# Side-chain swaps in a minibinder against a nuclear transport factor 2 family protein

The target is a nuclear transport factor 2 family protein from Myxococcia.

Target sequence: MPASRGGYSMMSCTGGGHPEEPMDLVKRFGEYAAAFERVYQSDDWSQLEAFFTEDAVYEVHGGPPFGARAEGREALIARLRSSVDAFDRRFPSRRLQLLEGPALLDDCVWLRWRVSYSGPGIPELVLDGEESASFDGDRICRLEDRFPPEAGHITEMWFRSYAKLIPPAPA

Starting binder sequence: MTEEEIAREIERQLRRRFGDDIEIPEIYFPDRAPDDSGIYKFYVPIVMPSGRFRVKAVRVRER

The two are predicted to dock like this:
């Protein structure tokens, strides 16, 4: 299921001259998003450890095939890895867009993302969603991805028609 | 209505709405009864000429 960070390229969108002078959690989230991009390429998931508290929680909201909860930094990172391996890496190309935000309220960074999956011989699959990261200091203590109700349905129908044209998920 | 009749009506409606150059990879016939007005609702995959995958709701009246 897509648990990918919808905000990779979007995390570099904060500009100077705005009221972000105290601890800039939007900038810190951008550092996390950039690290995720490097991890996606290198498969060295230990690089994400510095961004999470020991007891961090990851949740994915949405009906099937989405839905997940991981409690603790180790489980959270393992879930991110397994989600990328089971879904995102099956597609030849993956592109992320920021649709809205980032917005900061208290210690929570929120955004809307779009992920587009494409490749030769397959139609483009586009999923929108939301992500929020609640911070404790400079570390994320709660990471949430939210898929709208139609995302599961669209994904299921895409796979029903085209899954045989992409590599299977890992066993 | 037969599945063949339903499929023909679905294709007609989709091509009228989105043009003749869309692709309709397959049409699913889940176990659904029509609503109280005799209308079936289908969620149908289509591929736009741009290559984008979309799912469209199509309503077919039971004859």
């Amino acid at each position: 299921m897509p648990a990918s960070r919808g905000g990779y390229s979007m995390m570099s969108c904060t500009g100077g001259g705005h009221p972000e002078e105290p601890m800039d959690l939007v900038k810190r989230f951008g550092e996390y998003a950039a690290a995720f991009e490097r991890v996606y390429q290198s498969d060295d998931w230990s690089q994400l450890e510095a961004f999470f508290t020991e007891d961090a929680v990851y949740e994915v909201h949405g009906g099937p095939p989405f839905g997940a909860r991981a409690e603790g930094r180790e489980a959270l990172i393992a879930r991110l890895r397994s989600s990328v391996d089971a879904f995102d890496r099956r597609f030849p190309s993956r592109r992320l867009q920021l649709l809205e935000g980032p917005a900061l309220l208290d210690d929570c960074v929120w955004l809307r993302w779009r992920v587009s999956y494409s490749g030769p011989g397959i139609p483009e699959l586009v999923l929108d969603g939301e992500e929020s990261a609640s911070f404790d200091g400079d570390r994320i203590c709660r990471l949430e991805d939210r898929f709208p109700p139609e995302a599961g349905h669209i994904t299921e129908m895409w796979f029903r028609s085209y899954a045989k044209l992409i590599p299977p998920a890992p066993a | 209505m037969t599945e063949e009749e339903i499929a023909r009506e679905i294709e007609r409606q989709l091509r009228r709405r989105f043009g003749d150059d869309i692709e309709i990879p397959e049409i699913y016939f889940p176990d659904r009864a029509p609503d109280d007005s005799g209308i079936y609702k289908f969620y149908v995959p289509i591929v736009m000429p741009s290559g984008r995958f979309r799912v469209k709701a199509v309503r077919v009246r039971e004859r």

All structures and outcomes here are predicted, and none rests on a binding measurement.

## G51→N

The swap G51→N is predicted to be strongly deleterious. In the starting design, G51 lies in the binder's third strand and forms a backbone-to-backbone hydrogen bond with target E124. The variant has no reliable bound pose, which leaves the cause unclear.

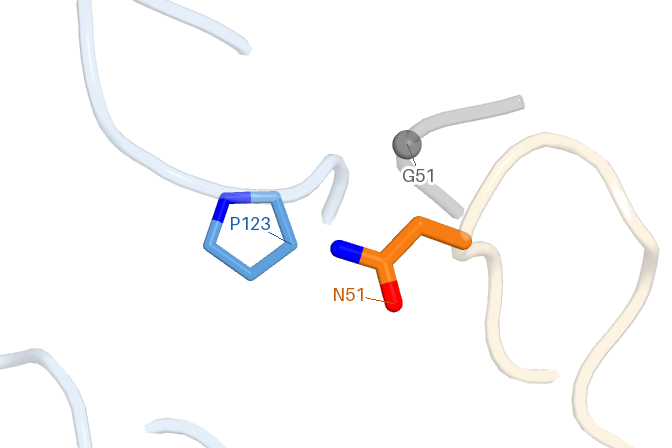
G51→N is shown near target P123, with the old side chain gray, the new one orange and target residues blue. Only one of the repeated predictions is pictured each time, with dashes for its possible hydrogen bonds; the text follows the consensus of the predictions, so the two can differ.

## V47→A

V47→A is also predicted to be strongly deleterious. The valine, in the binder's second strand, rests against target P123, and with alanine the binder cannot be placed with confidence. Valine's two extra carbons may be needed to fill this nonpolar contact.

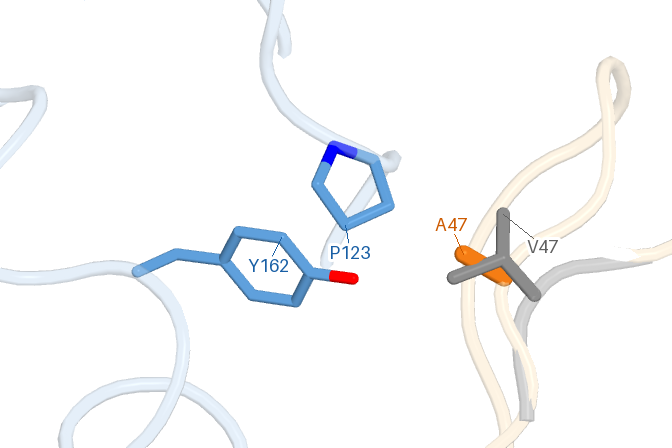
V47→A is overlaid on the earlier design's pose, beside target P123 and Y162.

## E26→D + Y28→F + V55→I

The predicted effect of E26→D + Y28→F + V55→I is roughly neutral, so the starting design remains the current lead. In a binder loop, the shorter D26 loses a salt bridge to target R160 and only grazes S161. F28 still lies against target M157 and R160 but lacks the hydroxyl to bond with S161. In the third strand, I55 covers target I154 and M157 as valine did. The two lost polar contacts appear dispensable in this combination.

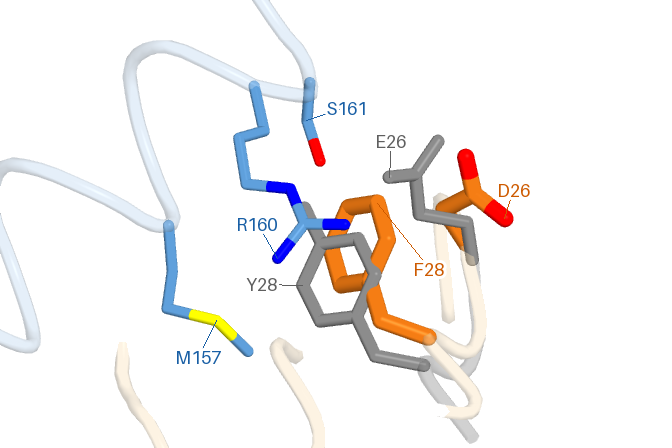
Y28→F and E26→D appear with target M157, R160 and S161.

## E23→D + G51→D + R52→Y

Together, E23→D + G51→D + R52→Y are predicted to be highly deleterious. No dependable pose emerges. Binder E23 only brushed target Y162, but R52, in the third strand, paired with target E124 and touched V126, despite the nearby positive charge of R114. Removing that salt bridge while adding an acid near E124 is a plausible cause.

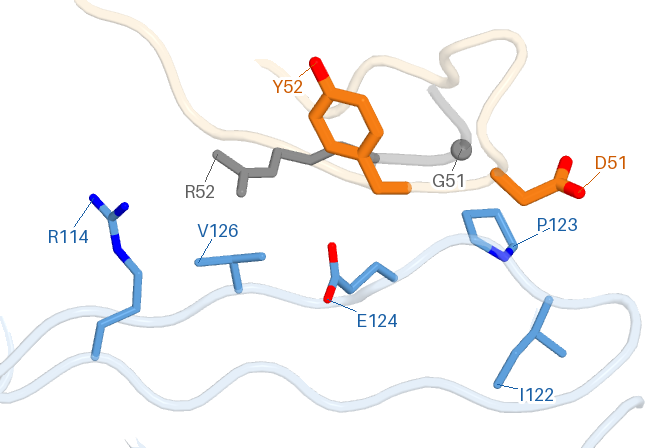
R52→Y and G51→D appear with target R114, I122, P123, E124 and V126.

## S37→P + S50→N + G51→N

The variant S37→P + S50→N + G51→N is predicted to be beneficial and becomes the current lead. Binder N51 keeps the backbone bond to target E124 and adds a hydrogen bond to the backbone of I122. Loop positions 37 and 50 make no lasting target contact before or after. Since G51→N alone was strongly deleterious, its effect evidently depends on one or both companions, perhaps through the shape of the binder's loops.

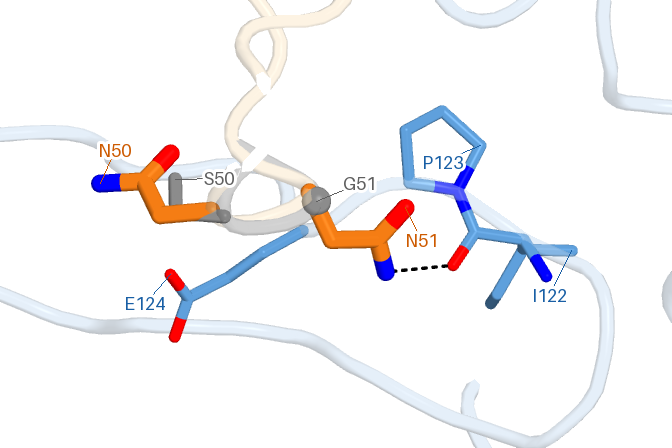
G51→N and S50→N are shown beside target I122, P123 and E124.

## Y28→Q + P45→F + F53→W

For Y28→Q + P45→F + F53→W, a strongly deleterious effect is predicted. In the current lead, third-strand F53 nestles among target P123, I154, M157, W158 and Y162, while its backbone bonds to E124. Binder Y28 and second-strand P45 also touch M157. The variant finds no convincing pose, possibly because it crowds this hydrophobic patch at two positions and removes a ring at the third.

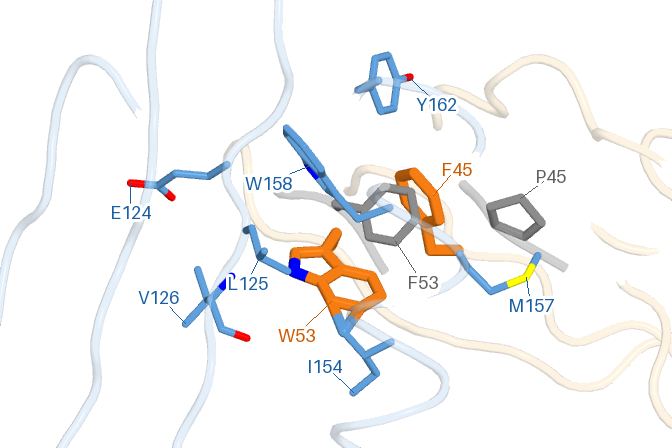
F53→W and P45→F appear with target residues including I154, M157, W158 and Y162.

## E26→D + K56→A + E62→L

E26→D + K56→A + E62→L is predicted to be beneficial, and all three swaps are carried forward. None of these binder positions touches the target consistently before or after; even E26 has already lost its original salt bridge in the current lead. The contacts do not explain the gain.

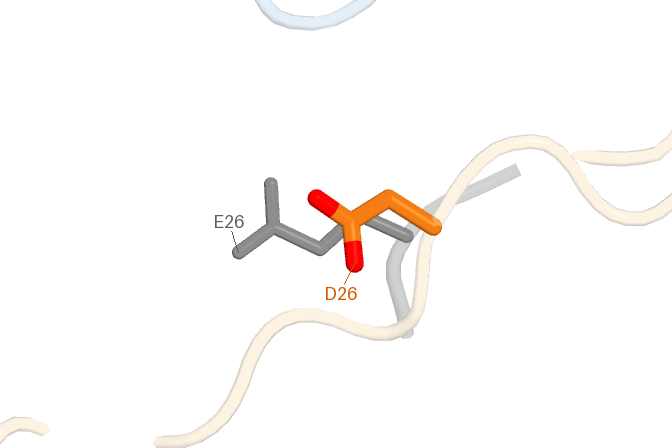
E26→D is shown with no target residue close enough to draw.

## Y43→V + R52→H + V55→Y

Combining Y43→V + R52→H + V55→Y is predicted to be severely deleterious. In the binder's second strand, V43 touches target M157, whereas tyrosine lay against H153. H52 hydrogen-bonds to target E124 but loses the salt bridge and the V126 contact. Y55 still meets target I154 and M157. New contacts from binder P25 to target S161 and binder N51 to target P123 apparently do not compensate.

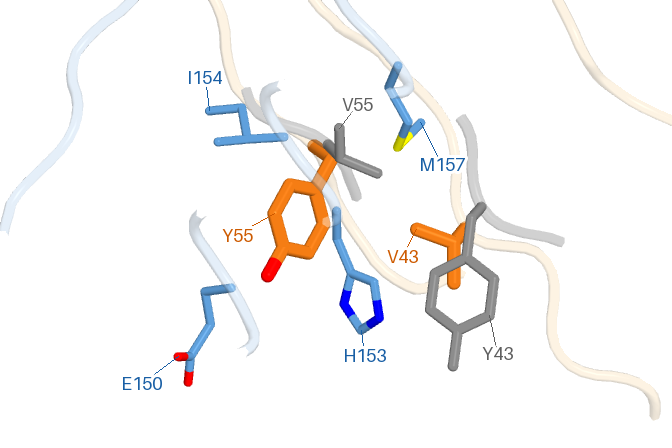
V55→Y and Y43→V appear with target E150, H153, I154 and M157.

## P25→N + Y28→W + F53→Y

The prediction for P25→N + Y28→W + F53→Y is strongly deleterious. Binder loop residue P25 sat against target Y162, which asparagine scarcely reaches. W28 keeps its packing but loses the bond to target S161. Y53 retains the phenylalanine's contacts and adds hydrogen bonds to the target backbone at M157 and W158, while binder N51 gains contact with P123. The added bonds may not repay the lost contacts or the cost of burying a hydroxyl.

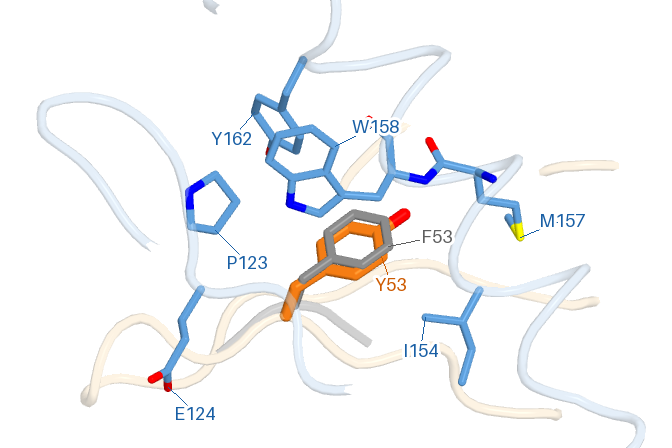
F53→Y is shown among target P123, E124, I154, M157, W158 and Y162.

## P25→Q + P45→W + F53→W

P25→Q + P45→W + F53→W is predicted to be highly deleterious. The binder's placement becomes uncertain. The two prolines offered compact surfaces to target Y162 and M157, respectively, and two tryptophans may be too bulky for the space around M157.

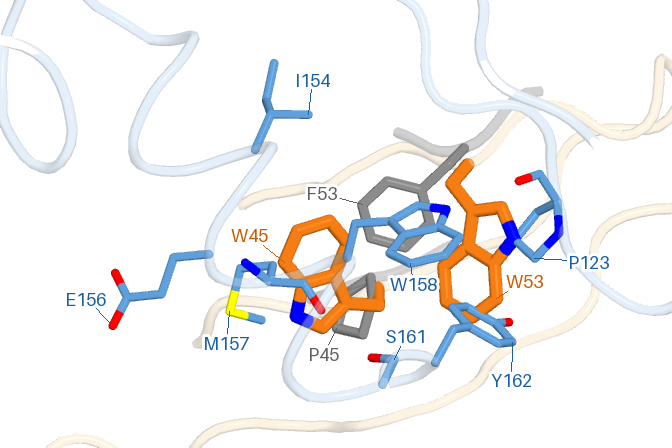
F53→W and P45→W are overlaid on the earlier design's pose, near target residues including I154, M157, W158 and Y162.

## Y28→D + P45→M + F53→M

For Y28→D + P45→M + F53→M, the predicted effect is strongly deleterious. All three binder positions previously touched target M157, and no trustworthy pose remains. Methionine is nonpolar but flexible, so it may be a poor substitute for rigid rings, although the charge at 28 could equally be responsible.

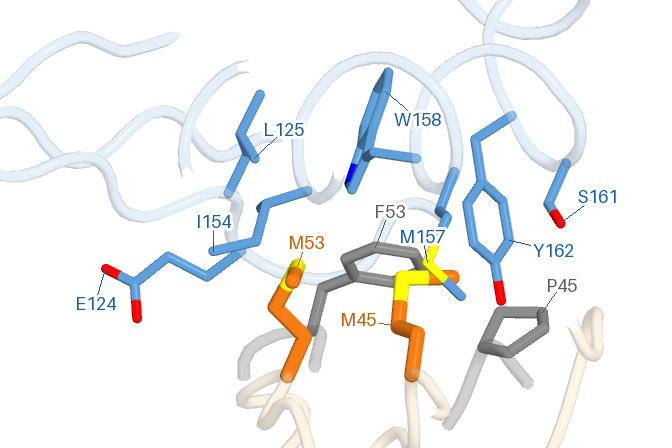
F53→M and P45→M appear with target residues including I154, M157, W158 and Y162.

## P45→N + N51→Q + V55→I

The swaps P45→N + N51→Q + V55→I are predicted to be severely deleterious. The complex has no well-defined arrangement. Isoleucine at binder position 55 was tolerated earlier, so suspicion falls on placing a polar group against target M157 or lengthening the amide that reached target I122.

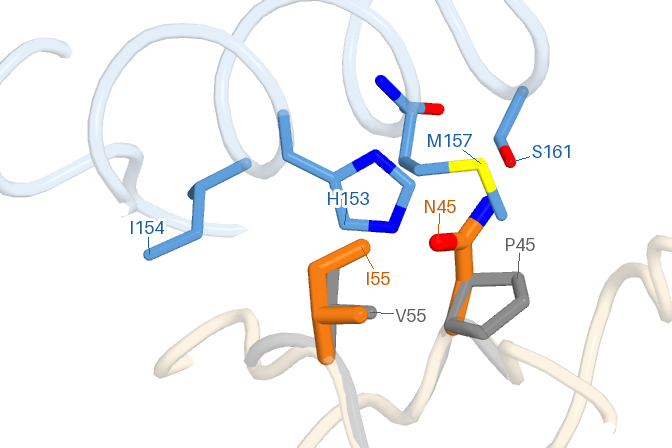
V55→I and P45→N are overlaid on the earlier design's pose, with target H153, I154, M157 and S161.

## P30→D

P30→D is predicted to be beneficial and joins the current lead. The proline, in a binder loop, had no stable target contact, whereas aspartate forms a salt bridge with target R160. Neighboring binder D31 also gains a hydrogen bond to target H153. The gain belongs to this one swap, probably through charge pairing and perhaps through a loop freed to adjust.

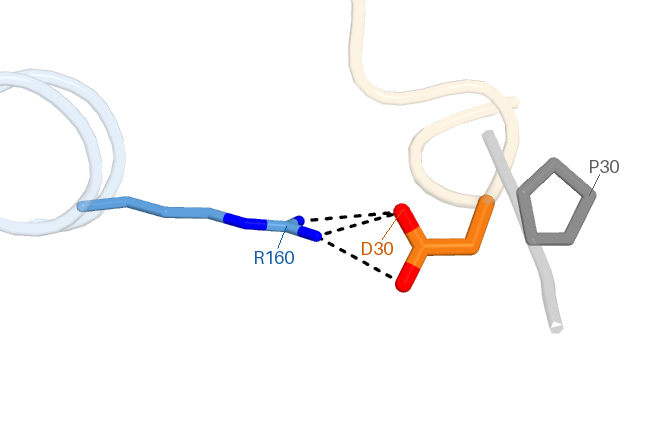
P30→D is shown beside target R160.

## P25→I + D30→E + V55→F

With P25→I + D30→E + V55→F, a strongly deleterious result is predicted. Binder I25 only skims target S161 and Y162, and E30, though still acidic, loses the R160 salt bridge. F55 contacts target H153 and I154, leaving M157. Binder D31 and Y43 both lose their hold on H153, and Y28 loses its bond to S161. The larger ring at 55 may be displacing its neighbors.

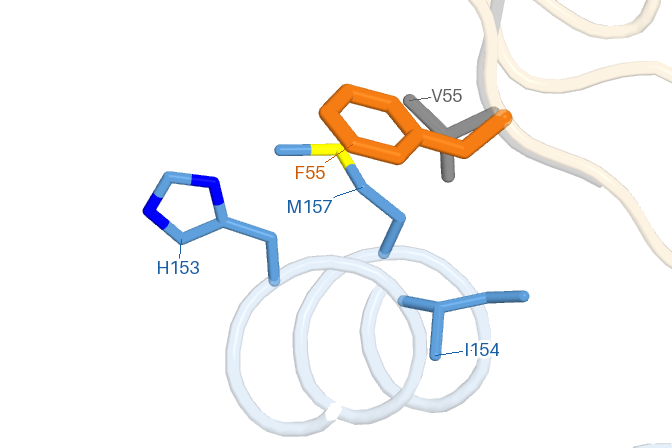
V55→F appears with target H153, I154 and M157.

## D31→P + Y43→D + F53→Q

D31→P + Y43→D + F53→Q is predicted to be highly deleterious. No credible pose is found. The variant replaces both binder residues that engaged target H153 and puts a polar amide where F53 filled the hydrophobic patch, and either change could undermine the interface.

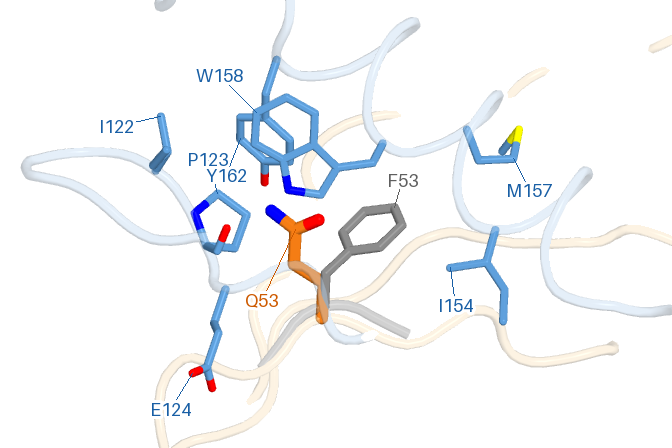
F53→Q is overlaid on the earlier design's pose, among target residues including P123, I154, M157, W158 and Y162.

## D31→H + N51→V + V55→W

Taken together, D31→H + N51→V + V55→W are predicted to be strongly deleterious. The bound geometry is unresolved. Binder D31 had bonded to target H153 and touched M157. Valine cannot supply a side-chain hydrogen bond to target I122, and tryptophan may overfill the space beside I154 and M157.

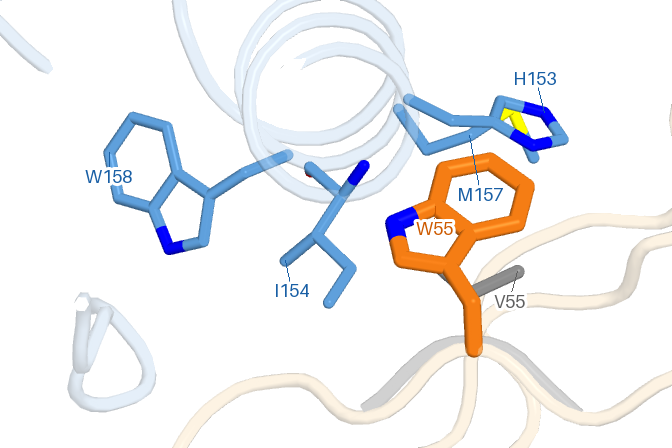
V55→W is overlaid on the earlier design's pose, with target H153, I154, M157 and W158.

## D26→E + D30→P + N51→G

Restoring three starting residues with D26→E + D30→P + N51→G is predicted to be severely deleterious. Binder position 26 has no steady target partner either way. P30 forfeits the salt bridge to target R160, and the bond from binder D31 to target H153 also disappears. G51 keeps its backbone pairing with target E124 but loses the bond to I122. These polar links seem to matter collectively.

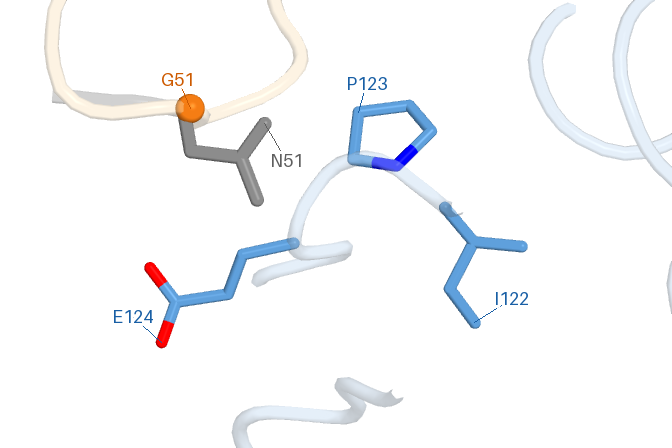
N51→G is shown beside target I122, P123 and E124.

## D30→S + D31→N + F53→I

The variant D30→S + D31→N + F53→I is predicted to be highly deleterious. Its position on the target is left in doubt. The binder loop loses both aspartates that engaged target R160 and H153, and in the third strand a smaller, branched side chain replaces the ring of F53. Either the missing charges or a poorly filled hydrophobic patch could account for the result.

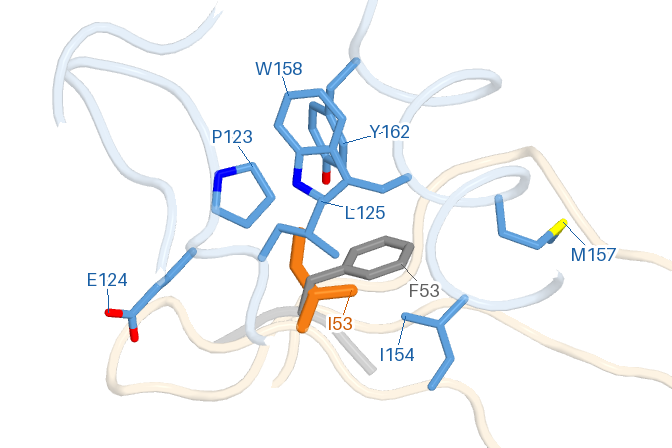
F53→I is overlaid on the earlier design's pose, among target residues including P123, I154, M157, W158 and Y162.

## D30→P + P37→S + Y40→R

The predicted effect of D30→P + P37→S + Y40→R is deleterious. Binder positions 37 and 40 have no persistent target contact before or after. The salt bridge to target R160 and the bond from binder D31 to target H153 again vanish, which likely explains the decline. Retaining N51 may be one reason it is smaller than with D26→E + D30→P + N51→G.

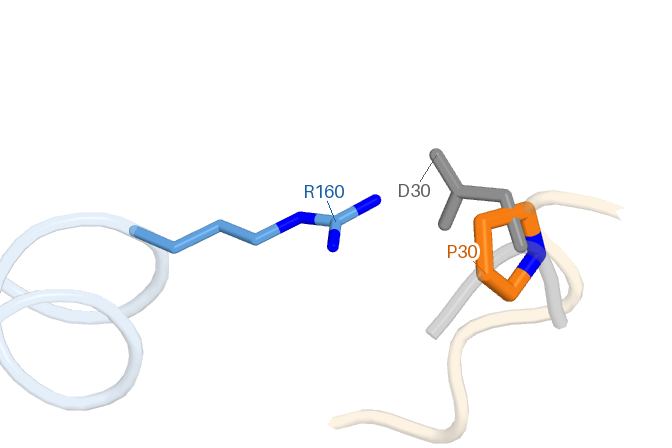
D30→P is shown beside target R160.

## The resulting design

The best design is the lead established by P30→D, and it is predicted to be far better than the start. It carries E26→D + P30→D + S37→P + S50→N + G51→N + K56→A + E62→L.

Final binder sequence: MTEEEIAREIERQLRRRFGDDIEIPDIYFDDRAPDDPGIYKFYVPIVMPNNRFRVAAVRVRLR

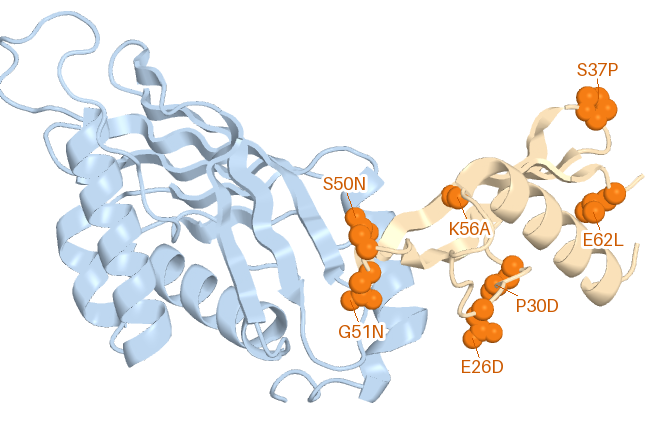
The whole final complex shows the target in pale blue and the binder in pale orange, with side chains that differ from the start as orange spheres.

## What this target wants from a binder

The predictions favor a closely fitted hydrophobic center, with binder F53 among target P123, I154, M157, W158 and Y162. Compact nonpolar binder residues surround it: P25, P45, V47 and valine, or possibly isoleucine, at 55. Aromatic rings cover the edge, with binder Y43 on target H153 and tyrosine or phenylalanine at 28 on target M157 and R160.

They also favor precisely placed polar contacts. The binder backbone at 51 and 53 pairs with target E124, and binder R52 complements that residue's charge. Aspartate at 30 engages target R160, while binder D31 bonds to H153. Asparagine at 51 reaches target I122, but is favored only in designs that also carry S37→P + S50→N.

The predictions argue against trimming binder V47 to alanine, replacing F53 or P45, putting an aromatic ring at 55, or giving up the salt bridges at 30 and 52. The evidence at 30 and 47 includes single swaps, whereas the other cautions come from combined swaps and are less certain for any one position.